Reading an antibody interface with a DUF3800 protein

The target is a DUF3800 domain-containing protein from Actinomycetes, and the sequence used may cover just one domain of it. Its binding site is a mostly helical surface, bordered by loops and reaching both ends of the chain.

Target sequence: MHAVRSKIMERFGRGSHVFVDESKARGYYIAAAAVSSGDLQATSRELRGLVRRGQRRIHFTHESDSSRRSILSSMCELDVRVVVYEVHGADDKTARTLCVEQLVIDAADGGANRLVLERDESLEHADRKLIAATLRGRDGRADLQYAHAGPAEHPQLWVADAVAWCYQARGDWIRRCDSIVEAVVRLR

Starting antibody Fv: VH: QVQLQQSGPGLVKPSQTLSLTCTVAGGSISSRDYYWSWIRQPAGKGLEWIGRIYYSGRTYYNPSLKSRVTISVDTSKNQFSLRLSSVTAEDTAVYYCARDDLYGGRTSSYMDVWGKGTTVTVSS VL: AIRMTQSPSSLSASVGDRVTITCQASQDTFLFINWYQQKPGKAPKLLIYVAAFLHTGVPSRFSGSGFGTDFTFTISSLQPEDIATYYCQQTFSESWTFGQGTKLEIK

Computed backbone of the complex, before any changes:
């Protein structure tokens, strides 16, 4: 279960920004998309170029399958690395707690600069408490910054959304994002 | 199999310093995966966590005891130690050392290996 | 500091009974609760970590559940060797605290 921790510690790249979203319709998944600081502007521009006329963001759940395939092809050309965390057989609060704790540990150990979670006002306070507690415990010094943001604020969140959806959907969808998925971590 | 071997005097006079040592056998104290804790238990009462140390020397102490507690580590001897100053009868207890498996983070930690305990009596 | 309150403080039960002990935290601990067994004259022994995970070698009659502030420890069918005092522990805050203990006796 936790035997894969050492492989994950080399993820997320020093100085990276990590963009996080969940999917929970069938099993619980969190996708964490890492983008180096130097690639943030270019990646954001590329992603905004994928938004359909009349839309402000990509809602991957609301796209047609043909649109999804096109979007994923474009996302796989980005210089982005994704780690997927999954939990099965637990309620959503338990699953989120396990995933966020491990994600925060991995991001801090990997030297990431910033963690951006998609804002959910019902979870924001609990997320902040959990993240702060996790960072304080490892070695007492953590440079990782964290924030919650709306999905339109950071297009890089759309990559996390899309990959989490693919893992929820399974099958061919996983193959279609496979090239940017660096690791899959099963916590339970 | 890791074992924790406790040593130190069982009788201490009031106002003196209690000093205990815990030796790690069958494993290394120098590990990124573990904290090393001291816990005490007065007769007939519950467990009180005293503090913990990482092999680098970093400590965290129970706030109620912090002004009197020092925990130290000697990696060359595979040992960690407790000093509790200015003791009173209220410090009479069984003292345990324990290994805290971090598992990936402090919040997920648990004490999976315990010493057998040292009964310390503070008596005038 | 997060206070941990166990209920009941003591109980007696017969072999084969289902035993339930609760632990209530003064603040949200998420799922970061452990359960320990302490037999008379012995050091505590870890049974359950992270609310519900069974430690290696612990019999399956032991289980735990809960999230936030309310946690439950259960022995599904009490055995004679289960006479002990049971403690919950929170590890969410940096100052780890134990519950006051629940003494379990066999009739």
């Amino acid at each position: 279960m936790h035997a894969v921790r050492s492989k994950i510690m080399e993820r997320f790249g020093r100085g990276s920004h990590v963009f996080v979203d969940e999917s929970k319709a069938r099993g619980y998944y969190i996708a964490a998309a890492a983008v180096s600081s130097g690639d943030l502007q270019a990646t954001s521009r590329e992603l905004r170029g994928l938004v359909r006329r009349g839309q402000r963001r990509i809602h991957f759940t609301h796209e047609s399958d043909s649109s999804r395939r096109s979007i994923l092809s474009s996302m796989c050309e980005l210089d982005v690395r994704v780690v997927v965390y999954e939990v099965h057989g637990a309620d959503d609060k338990t699953a989120r707690t396990l995933c966020v704790e491990q994600l925060v540990i991995d991001a801090a150990d990997g030297g990431a600069n910033r963690l951006v979670l998609e804002r959910d006002e019902s979870l924001e306070h609990a997320d902040r408490k959990l993240i702060a507690a996790t960072l304080r415990g490892r070695d007492g010094r953590a440079d990782l910054q964290y924030a919650h943001a709306g999905p339109a604020e950071h297009p890089q969140l759309w990559v996390a959304d899309a990959v989490a959806w693919c893992y929820q959907a399974r099958g061919d969808w996983i193959r279609r994002c496979d090239s940017i998925v660096e690791a899959v971590v099963r916590l339970r | 199999q890791v074992q924790l071997q406790q040593s130190g005097p069982g009788l201490v006079k009031p106002s003196q310093t209690l000093s205990l040592t815990c030796t790690v056998a069958g494993g290394s104290i120098s590990s990124r995966d573990y904290y090393w804790s001291w816990i005490r238990q007065p007769a007939g009462k519950g467990l009180e966590w005293i503090g913990r140390i990482y092999y680098s020397g970093r400590t965290y102490y129970n706030p109620s005891l912090k002004s009197r507690v020092t925990i130290s580590v000697d990696t060359s001897k595979n040992q960690f130690s407790l000093r509790l100053s200015s003791v009173t009868a209220e410090d009479t207890a069984v003292y345990y050392c324990a290994r805290d498996d971090l598992y990936g983070g402090r919040t997920s930690s648990y004490m999976d290996v315990w010493g057998k305990g040292t009964t310390v009596t503070v008596s005038s | 500091a997060i206070r941990m309150t166990q209920s009941p403080s003591s109980l007696s039960a017969s072999v084969g009974d289902r035993v339930t002990i609760t632990c209530q935290a003064s603040q949200d601990t998420f799922l970061f609760i452990n359960w320990y067994q302490q037999k008379p004259g012995k050091a505590p022994k870890l049974l359950i970590y992270v609310a519900a995970f069974l430690h290696t070698g612990v019999p399956s009659r032991f289980s735990g559940s809960g999230f936030g502030t309310d946690f439950t420890f259960t022995i599904s069918s009490l055995q004679p060797e289960d006479i002990a005092t049971y403690y919950c522990q929170q590890t969410f805050s940096e100052s780890w605290t134990f519950g006051q203990g629940t003494k379990l006796e066999i009739k």

All structures here are models, and every verdict on stronger, weaker or unchanged binding comes from computation, not measurement. H: and L: mark the antibody's heavy and light chains, each numbered sequentially, and residues without a prefix belong to the target. Each candidate is compared with the parent sequence, the best design up to that point.

Q: What does L:F30L/H55Y, in CDR-L1 and CDR-L2, do to the starting design?

A: It is predicted to impair binding severely. In the parent, L:Phe30 lies against Thr97, Ala126, Lys129 and Leu130, while L:His55 has no stable contact. Leucine may be too small to fill in for the ring, but the candidate cannot be placed reliably on the target, so there are no new contacts to test that idea.

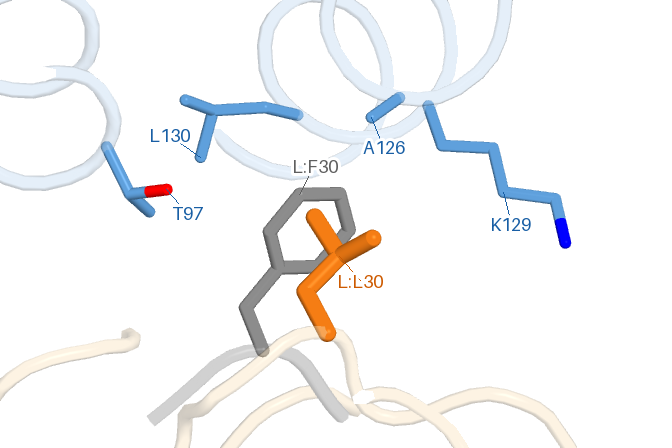
L:F30L beside Thr97, Ala126, Lys129 and Leu130, with the old side chain gray, the new one orange and the target's residues blue. Throughout, dashed lines are the polar contacts of just the one model drawn; some don't hold up in repeat predictions, and the text doesn't count them.

Q: What if the CDR-L1 mutation is paired with one in CDR-H3, as H:Y103S/L:F30L?

A: Predicted affinity is again far lower, and the binding mode is uncertain. H:Tyr103 only grazes Met1 and Arg5 in the parent. Suspicion falls on the shared loss of L:Phe30, although neither candidate isolates it.

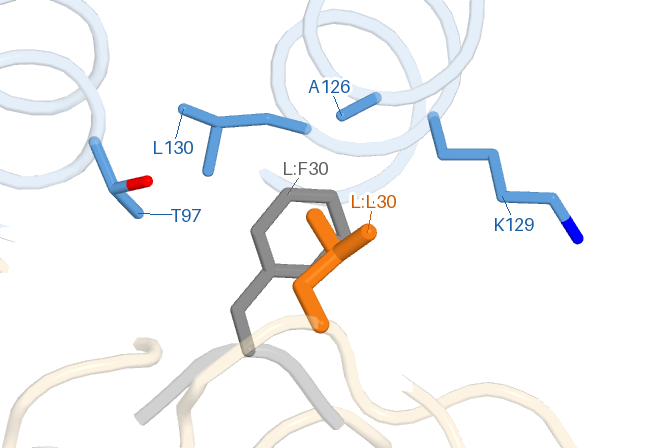
L:F30L with target residues Thr97, Ala126, Lys129 and Leu130.

Q: How does H:G104D/L:F32T, in CDR-H3 and CDR-L1, fare?

A: It is predicted to impair binding greatly, and no dependable complex emerges. In the parent, H:Gly104 brushes Ile105, and L:Phe32 covers Thr97, Glu101 and Leu130. Threonine may leave a gap, or aspartate may bring negative charge too near Glu101. Both explanations are conjecture.

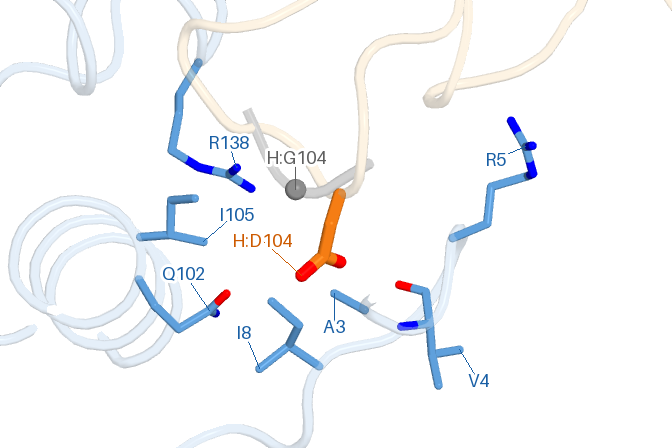
H:G104D among target residues including Arg5, Gln102, Ile105 and Arg138.

Q: What follows from L:L31P/E94D, in CDR-L1 and CDR-L3?

A: The pair is predicted to improve binding and becomes the parent sequence. L:Pro31 keeps the leucine's contacts with Thr94 and Thr97 but gives up Leu98, and it may stiffen the loop. L:Asp94 forms a salt bridge with Arg136, which the longer glutamate merely rested against.

Elsewhere, L:Phe53 gains Ala90 and Leu98, H:Tyr103 hydrogen-bonds to the Leu187 backbone, and H:Thr107 leaves Ala133. The benefit could come from either mutation and these wider adjustments.

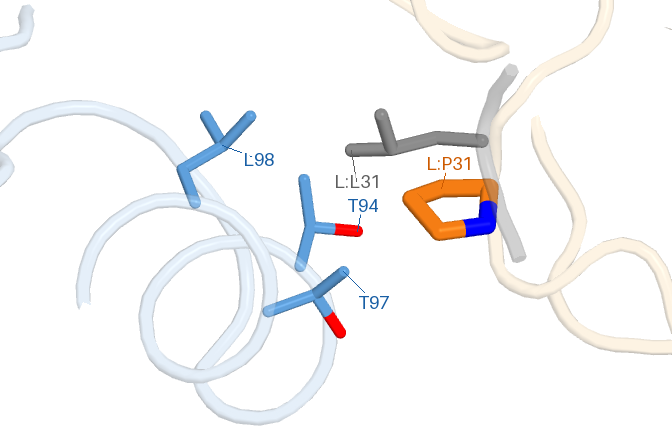
L:L31P with target residues Thr94, Thr97 and Leu98.

Q: What is the effect of H:Y60Q/L:F30M, in CDR-H2 and CDR-L1?

A: Predicted affinity is lower. L:Met30 reaches the same residues as the phenylalanine, while H:Gln60 loses the tyrosine's faint touch on Gly137. L:Phe92 gains Lys129, but H:Arg58 no longer lies against Asp139. A flexible methionine may fill the patch less well than a flat ring, though the heavy-chain changes could also matter.

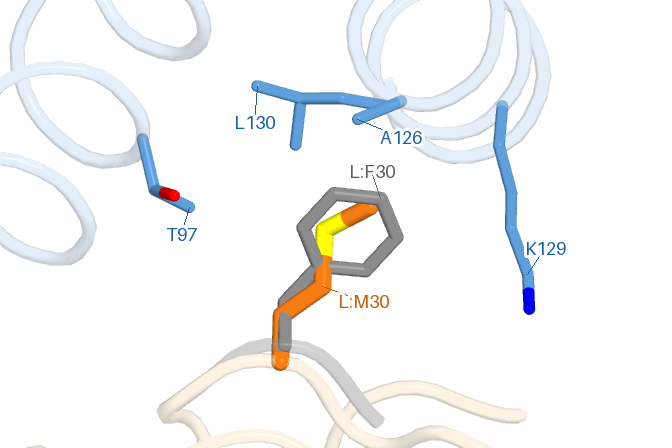
L:F30M with target residues Thr97, Ala126, Lys129 and Leu130.

Q: Where does H:T107K/L:F53E, in CDR-H3 and CDR-L2, lead?

A: Predicted affinity is about the same, so the parent stays. H:Lys107 bonds to Glu101 through its backbone, replacing the threonine's hydrogen bond, and also engages Ala133. L:Glu53 trades the ring's contacts with Ala90 and Leu98 for a salt bridge to Arg188.

The antibody shifts, bringing H:Tyr54 and H:Ser56 to Asp139, while H:Tyr103 exchanges its Leu187 bond for contact with Ile105. Gains and losses appear to cancel.

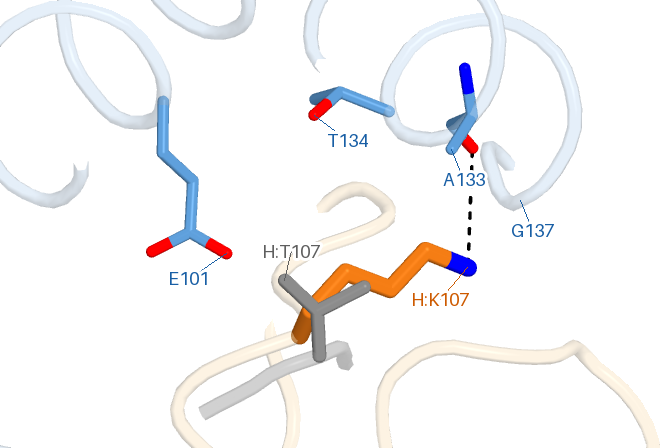
H:T107K with target residues Glu101, Ala133, Thr134 and Gly137.

Q: How does H:Y35E/L:F30Y, in CDR-H1 and CDR-L1, compare?

A: It is predicted to preserve binding and is not adopted. L:Tyr30 stays against Thr97, Ala126 and Leu130, losing Lys129 but hydrogen-bonding to the Ala126 backbone. H:Glu35 gives up only a marginal contact with Gly137. The result fits a preference for an aromatic ring at L:30.

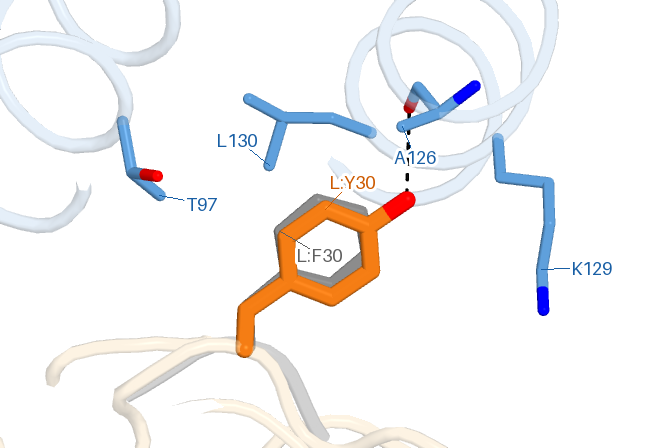
L:F30Y with target residues Thr97, Ala126, Lys129 and Leu130.

Q: What happens with H:R58N/L:D94W, in CDR-H2 and CDR-L3?

A: Predicted affinity is essentially unchanged, and the parent is kept. H:Asn58 replaces the arginine's salt bridge to Asp139 with a hydrogen bond. L:Trp94 loses the bridge to Arg136 and finds no lasting partner. These charge pairs seem dispensable, perhaps because water competes for them. This hints that the proline mattered more in L:L31P/E94D, without proving it.

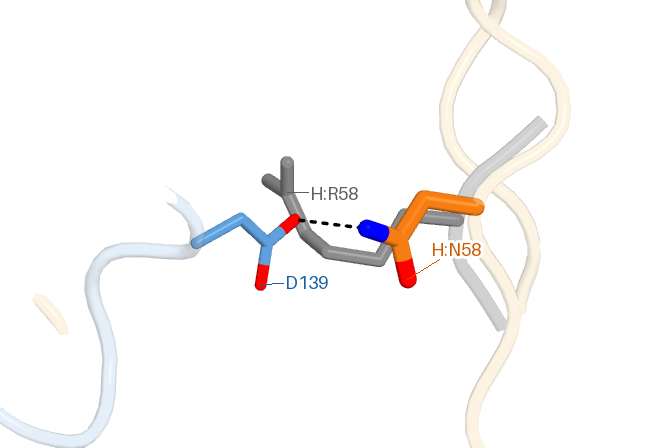
H:R58N with target residue Asp139.

Q: What about H:Y60N/L:F32H, in CDR-H2 and CDR-L1?

A: Predicted affinity is higher, and both mutations enter the parent sequence. L:His32 gives up the phenylalanine's contacts with Thr97 and Leu130, but stays against Glu101 and now hydrogen-bonds to it. A ring that can donate a hydrogen bond plausibly suits this carboxylate better than a nonpolar one. H:Asn60 loses the light touch on Gly137 and adds no contact, so histidine is the likelier contributor, though it is not tested alone.

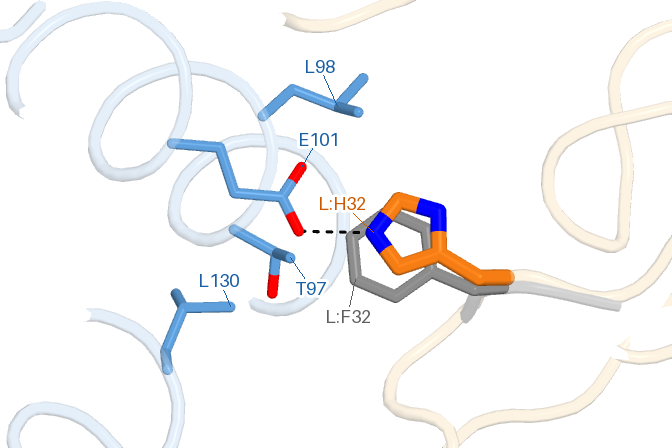
L:F32H with target residues Thr97, Leu98, Glu101 and Leu130.

Q: What does H:T107V/L:F30L, in CDR-H3 and CDR-L1, do to this parent?

A: It is predicted to impair binding sharply. H:Thr107 hydrogen-bonds to Glu101 and touches Thr134. Valine is similar in shape but lacks the hydroxyl, so it merely sits against Glu101. L:Leu30 keeps Thr97 and Leu130 but loses Ala126 and Lys129, and the H:Arg58 salt bridge to Asp139 also disappears. Poorer polar pairing and poorer coverage probably add up.

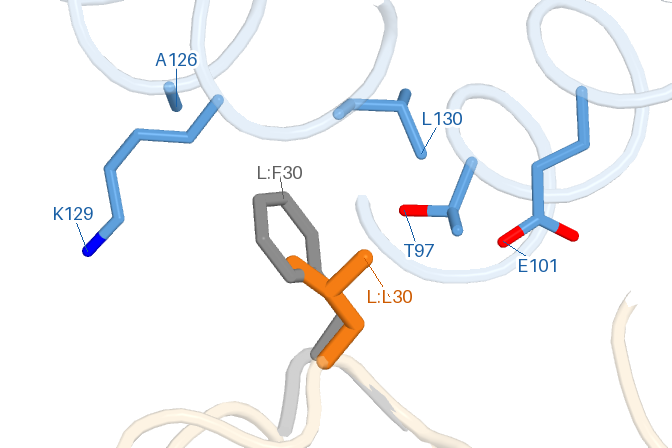
L:F30L with target residues Thr97, Glu101, Ala126, Lys129 and Leu130.

Q: And H:T59Y/L:F30L, in CDR-H2 and CDR-L1?

A: Predicted affinity is lower. Neither threonine nor tyrosine at H:59 makes steady contact, whereas L:Leu30 retains only Thr97 from the ring's patch. Every candidate carrying this leucine has fallen behind, whatever its companion mutation, which strongly suggests that it fits poorly.

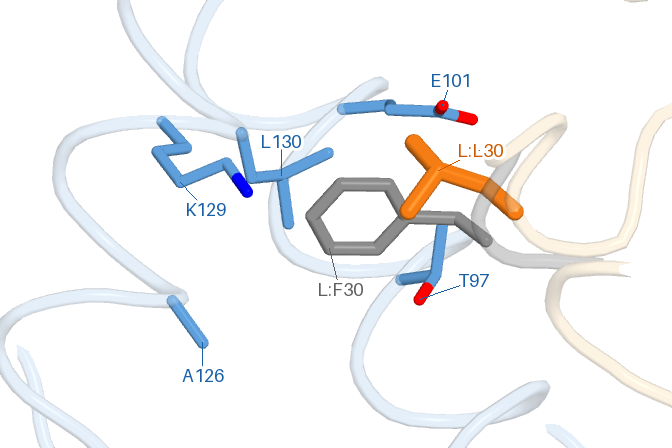
L:F30L with target residues Thr97, Glu101, Ala126, Lys129 and Leu130.

Q: How does CDR-H3 respond to H:G104N/G105K?

A: Predicted binding holds level, and the parent stays. H:Gly104 only skims Leu98, Glu101 and Gln102, whereas asparagine hydrogen-bonds to Glu101. H:Lys105, however, loses the glycine's backbone bond to Gln102 and puts a positive charge near Arg5. That loss and the likely repulsion may offset the new bond.

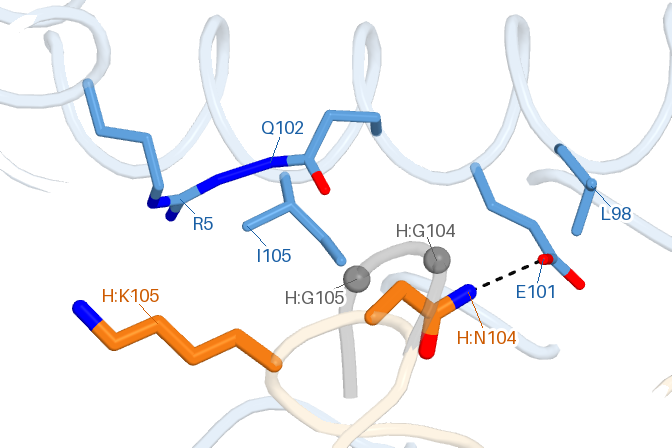
H:G104N/G105K with target residues Arg5, Leu98, Glu101, Gln102 and Ile105.

Q: What comes of H:R106G/L:A52P, in CDR-H3 and CDR-L2?

A: The pair is predicted to impair binding. H:Gly106 loses the arginine's slight contact with Ile105, and L:Pro52 grazes Gly89, Ala90 and Thr94 where alanine had no steady contact. The antibody shifts, and the H:Gly105 backbone bonds to Arg138. These contacts do not explain the decline, although glycine and proline could each alter a loop's shape.

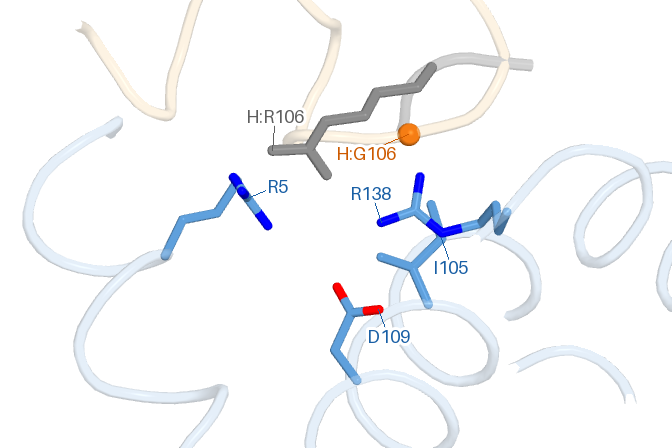
H:R106G with target residues Arg5, Ile105, Asp109 and Arg138.

Q: Does H:R32N/N60D, in CDR-H1 and CDR-H2, change the prediction?

A: Predicted affinity is much the same, so neither mutation is kept. H:Asn32 loses the arginine's contact with His2, H:60 remains out of contact, and the H:Gly105 backbone gains a bond to Arg138. The His2 contact appears to be expendable.

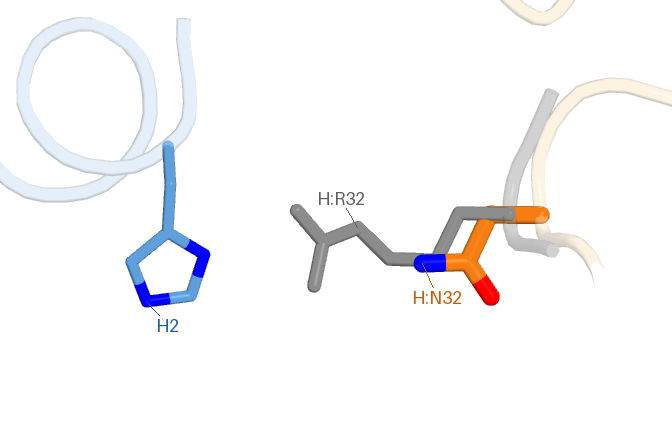
H:R32N with target residue His2.

Q: How does H:R58Y/L:F53L, in CDR-H2 and CDR-L2, perform?

A: It is predicted to impair binding. H:Tyr58 lies against Arg138 and Asp139 without a salt bridge, though H:Ser56 gains a hydrogen bond to Asp139. L:Leu53 keeps Arg188 but loses Ala90 and Leu98. Since H:Asn58 was tolerated without that bridge, the lost ring at L:53 is the likelier cause. Unlike glutamate earlier, leucine offers no charge pair in return.

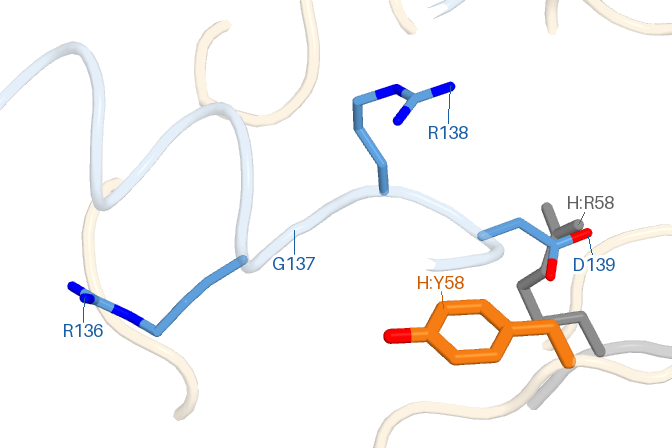
H:R58Y with target residues Arg136, Gly137, Arg138 and Asp139.

Q: What does H:T59A/G104S, in CDR-H2 and CDR-H3, do?

A: It is predicted to leave binding about where it was, and the parent stands. H:59 remains out of contact. H:Ser104 lightly touches Gln102, Ile105 and Leu187, in place of glycine's equally faint contacts. Like asparagine, it suggests that this position has room for a small, neutral polar side chain.

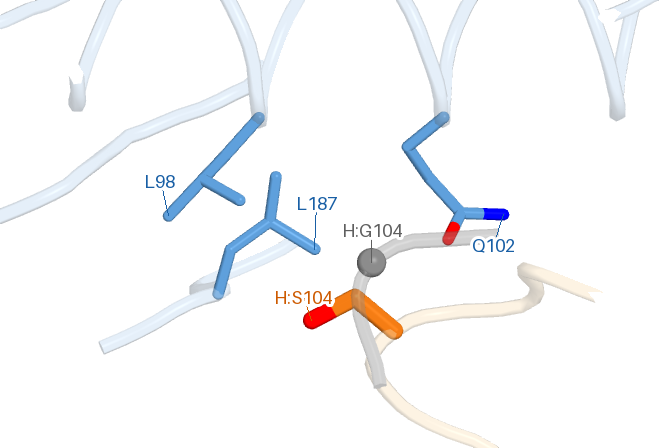
H:G104S with target residues Leu98, Gln102 and Leu187.

Q: What is the result of H:R32K/L:F53I, in CDR-H1 and CDR-L2?

A: Predicted affinity is lower. H:Lys32 only brushes His2, but losing that contact outright was tolerated. L:Ile53, like leucine, holds Arg188 while losing Ala90 and Leu98, and the hydrogen bond from L:Tyr49 to Arg188 also goes. A branched aliphatic side chain seems unable to span this patch as phenylalanine does.

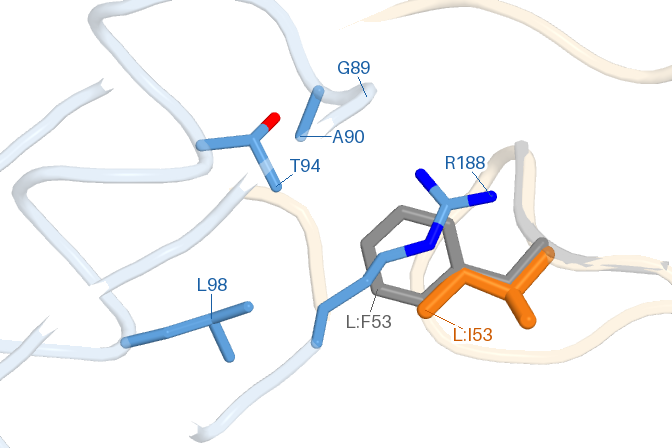
L:F53I with target residues Gly89, Ala90, Thr94, Leu98 and Arg188.

The best design overall carries H:Y60N/L:L31P/L:F32H/L:E94D. Its predicted affinity is far higher than that of the starting Fv, and its interface is modelled with confidence.

Final sequence: VH: QVQLQQSGPGLVKPSQTLSLTCTVAGGSISSRDYYWSWIRQPAGKGLEWIGRIYYSGRTNYNPSLKSRVTISVDTSKNQFSLRLSSVTAEDTAVYYCARDDLYGGRTSSYMDVWGKGTTVTVSS VL: AIRMTQSPSSLSASVGDRVTITCQASQDTFPHINWYQQKPGKAPKLLIYVAAFLHTGVPSRFSGSGFGTDFTFTISSLQPEDIATYYCQQTFSDSWTFGQGTKLEIK

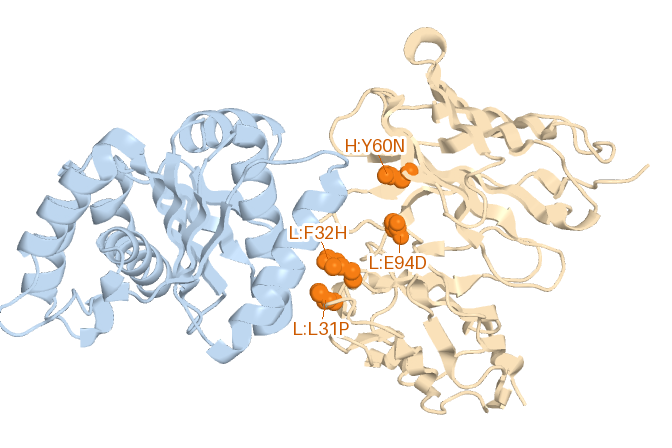
The whole final complex, with the target pale blue, the binder pale orange and the side chains that differ from the start as orange spheres.

Because the mutations come in pairs, the preferences of single positions are inferences. The predictions favor an aromatic ring, phenylalanine or tyrosine, at L:30 against Thr97, Ala126 and Leu130. They favor phenylalanine at L:53 across Ala90, Leu98 and Arg188, with glutamate tolerated in a shifted arrangement. Proline at L:31 suits Thr94 and Thr97.

Between these patches, Glu101 appears to want hydrogen-bond donors, supplied by L:His32 and H:Thr107. Around them, H:Gly105 bonds to Gln102, H:Tyr103 to the Leu187 backbone and L:Tyr49 to Arg188, while L:Val50, L:Phe67 and L:Phe92 add nonpolar contact. The His2 contact and the salt bridges to Arg136 and Asp139 look more negotiable.

The predictions argue against aliphatic replacements at L:30 and L:53. More tentatively, they discourage threonine at L:32, valine at H:107, aspartate at H:104, positive charge near Arg5, and the combination of glycine at H:106 with proline at L:52. What they favor most is broad rings on the flanking patches and polar partners for the glutamate between them.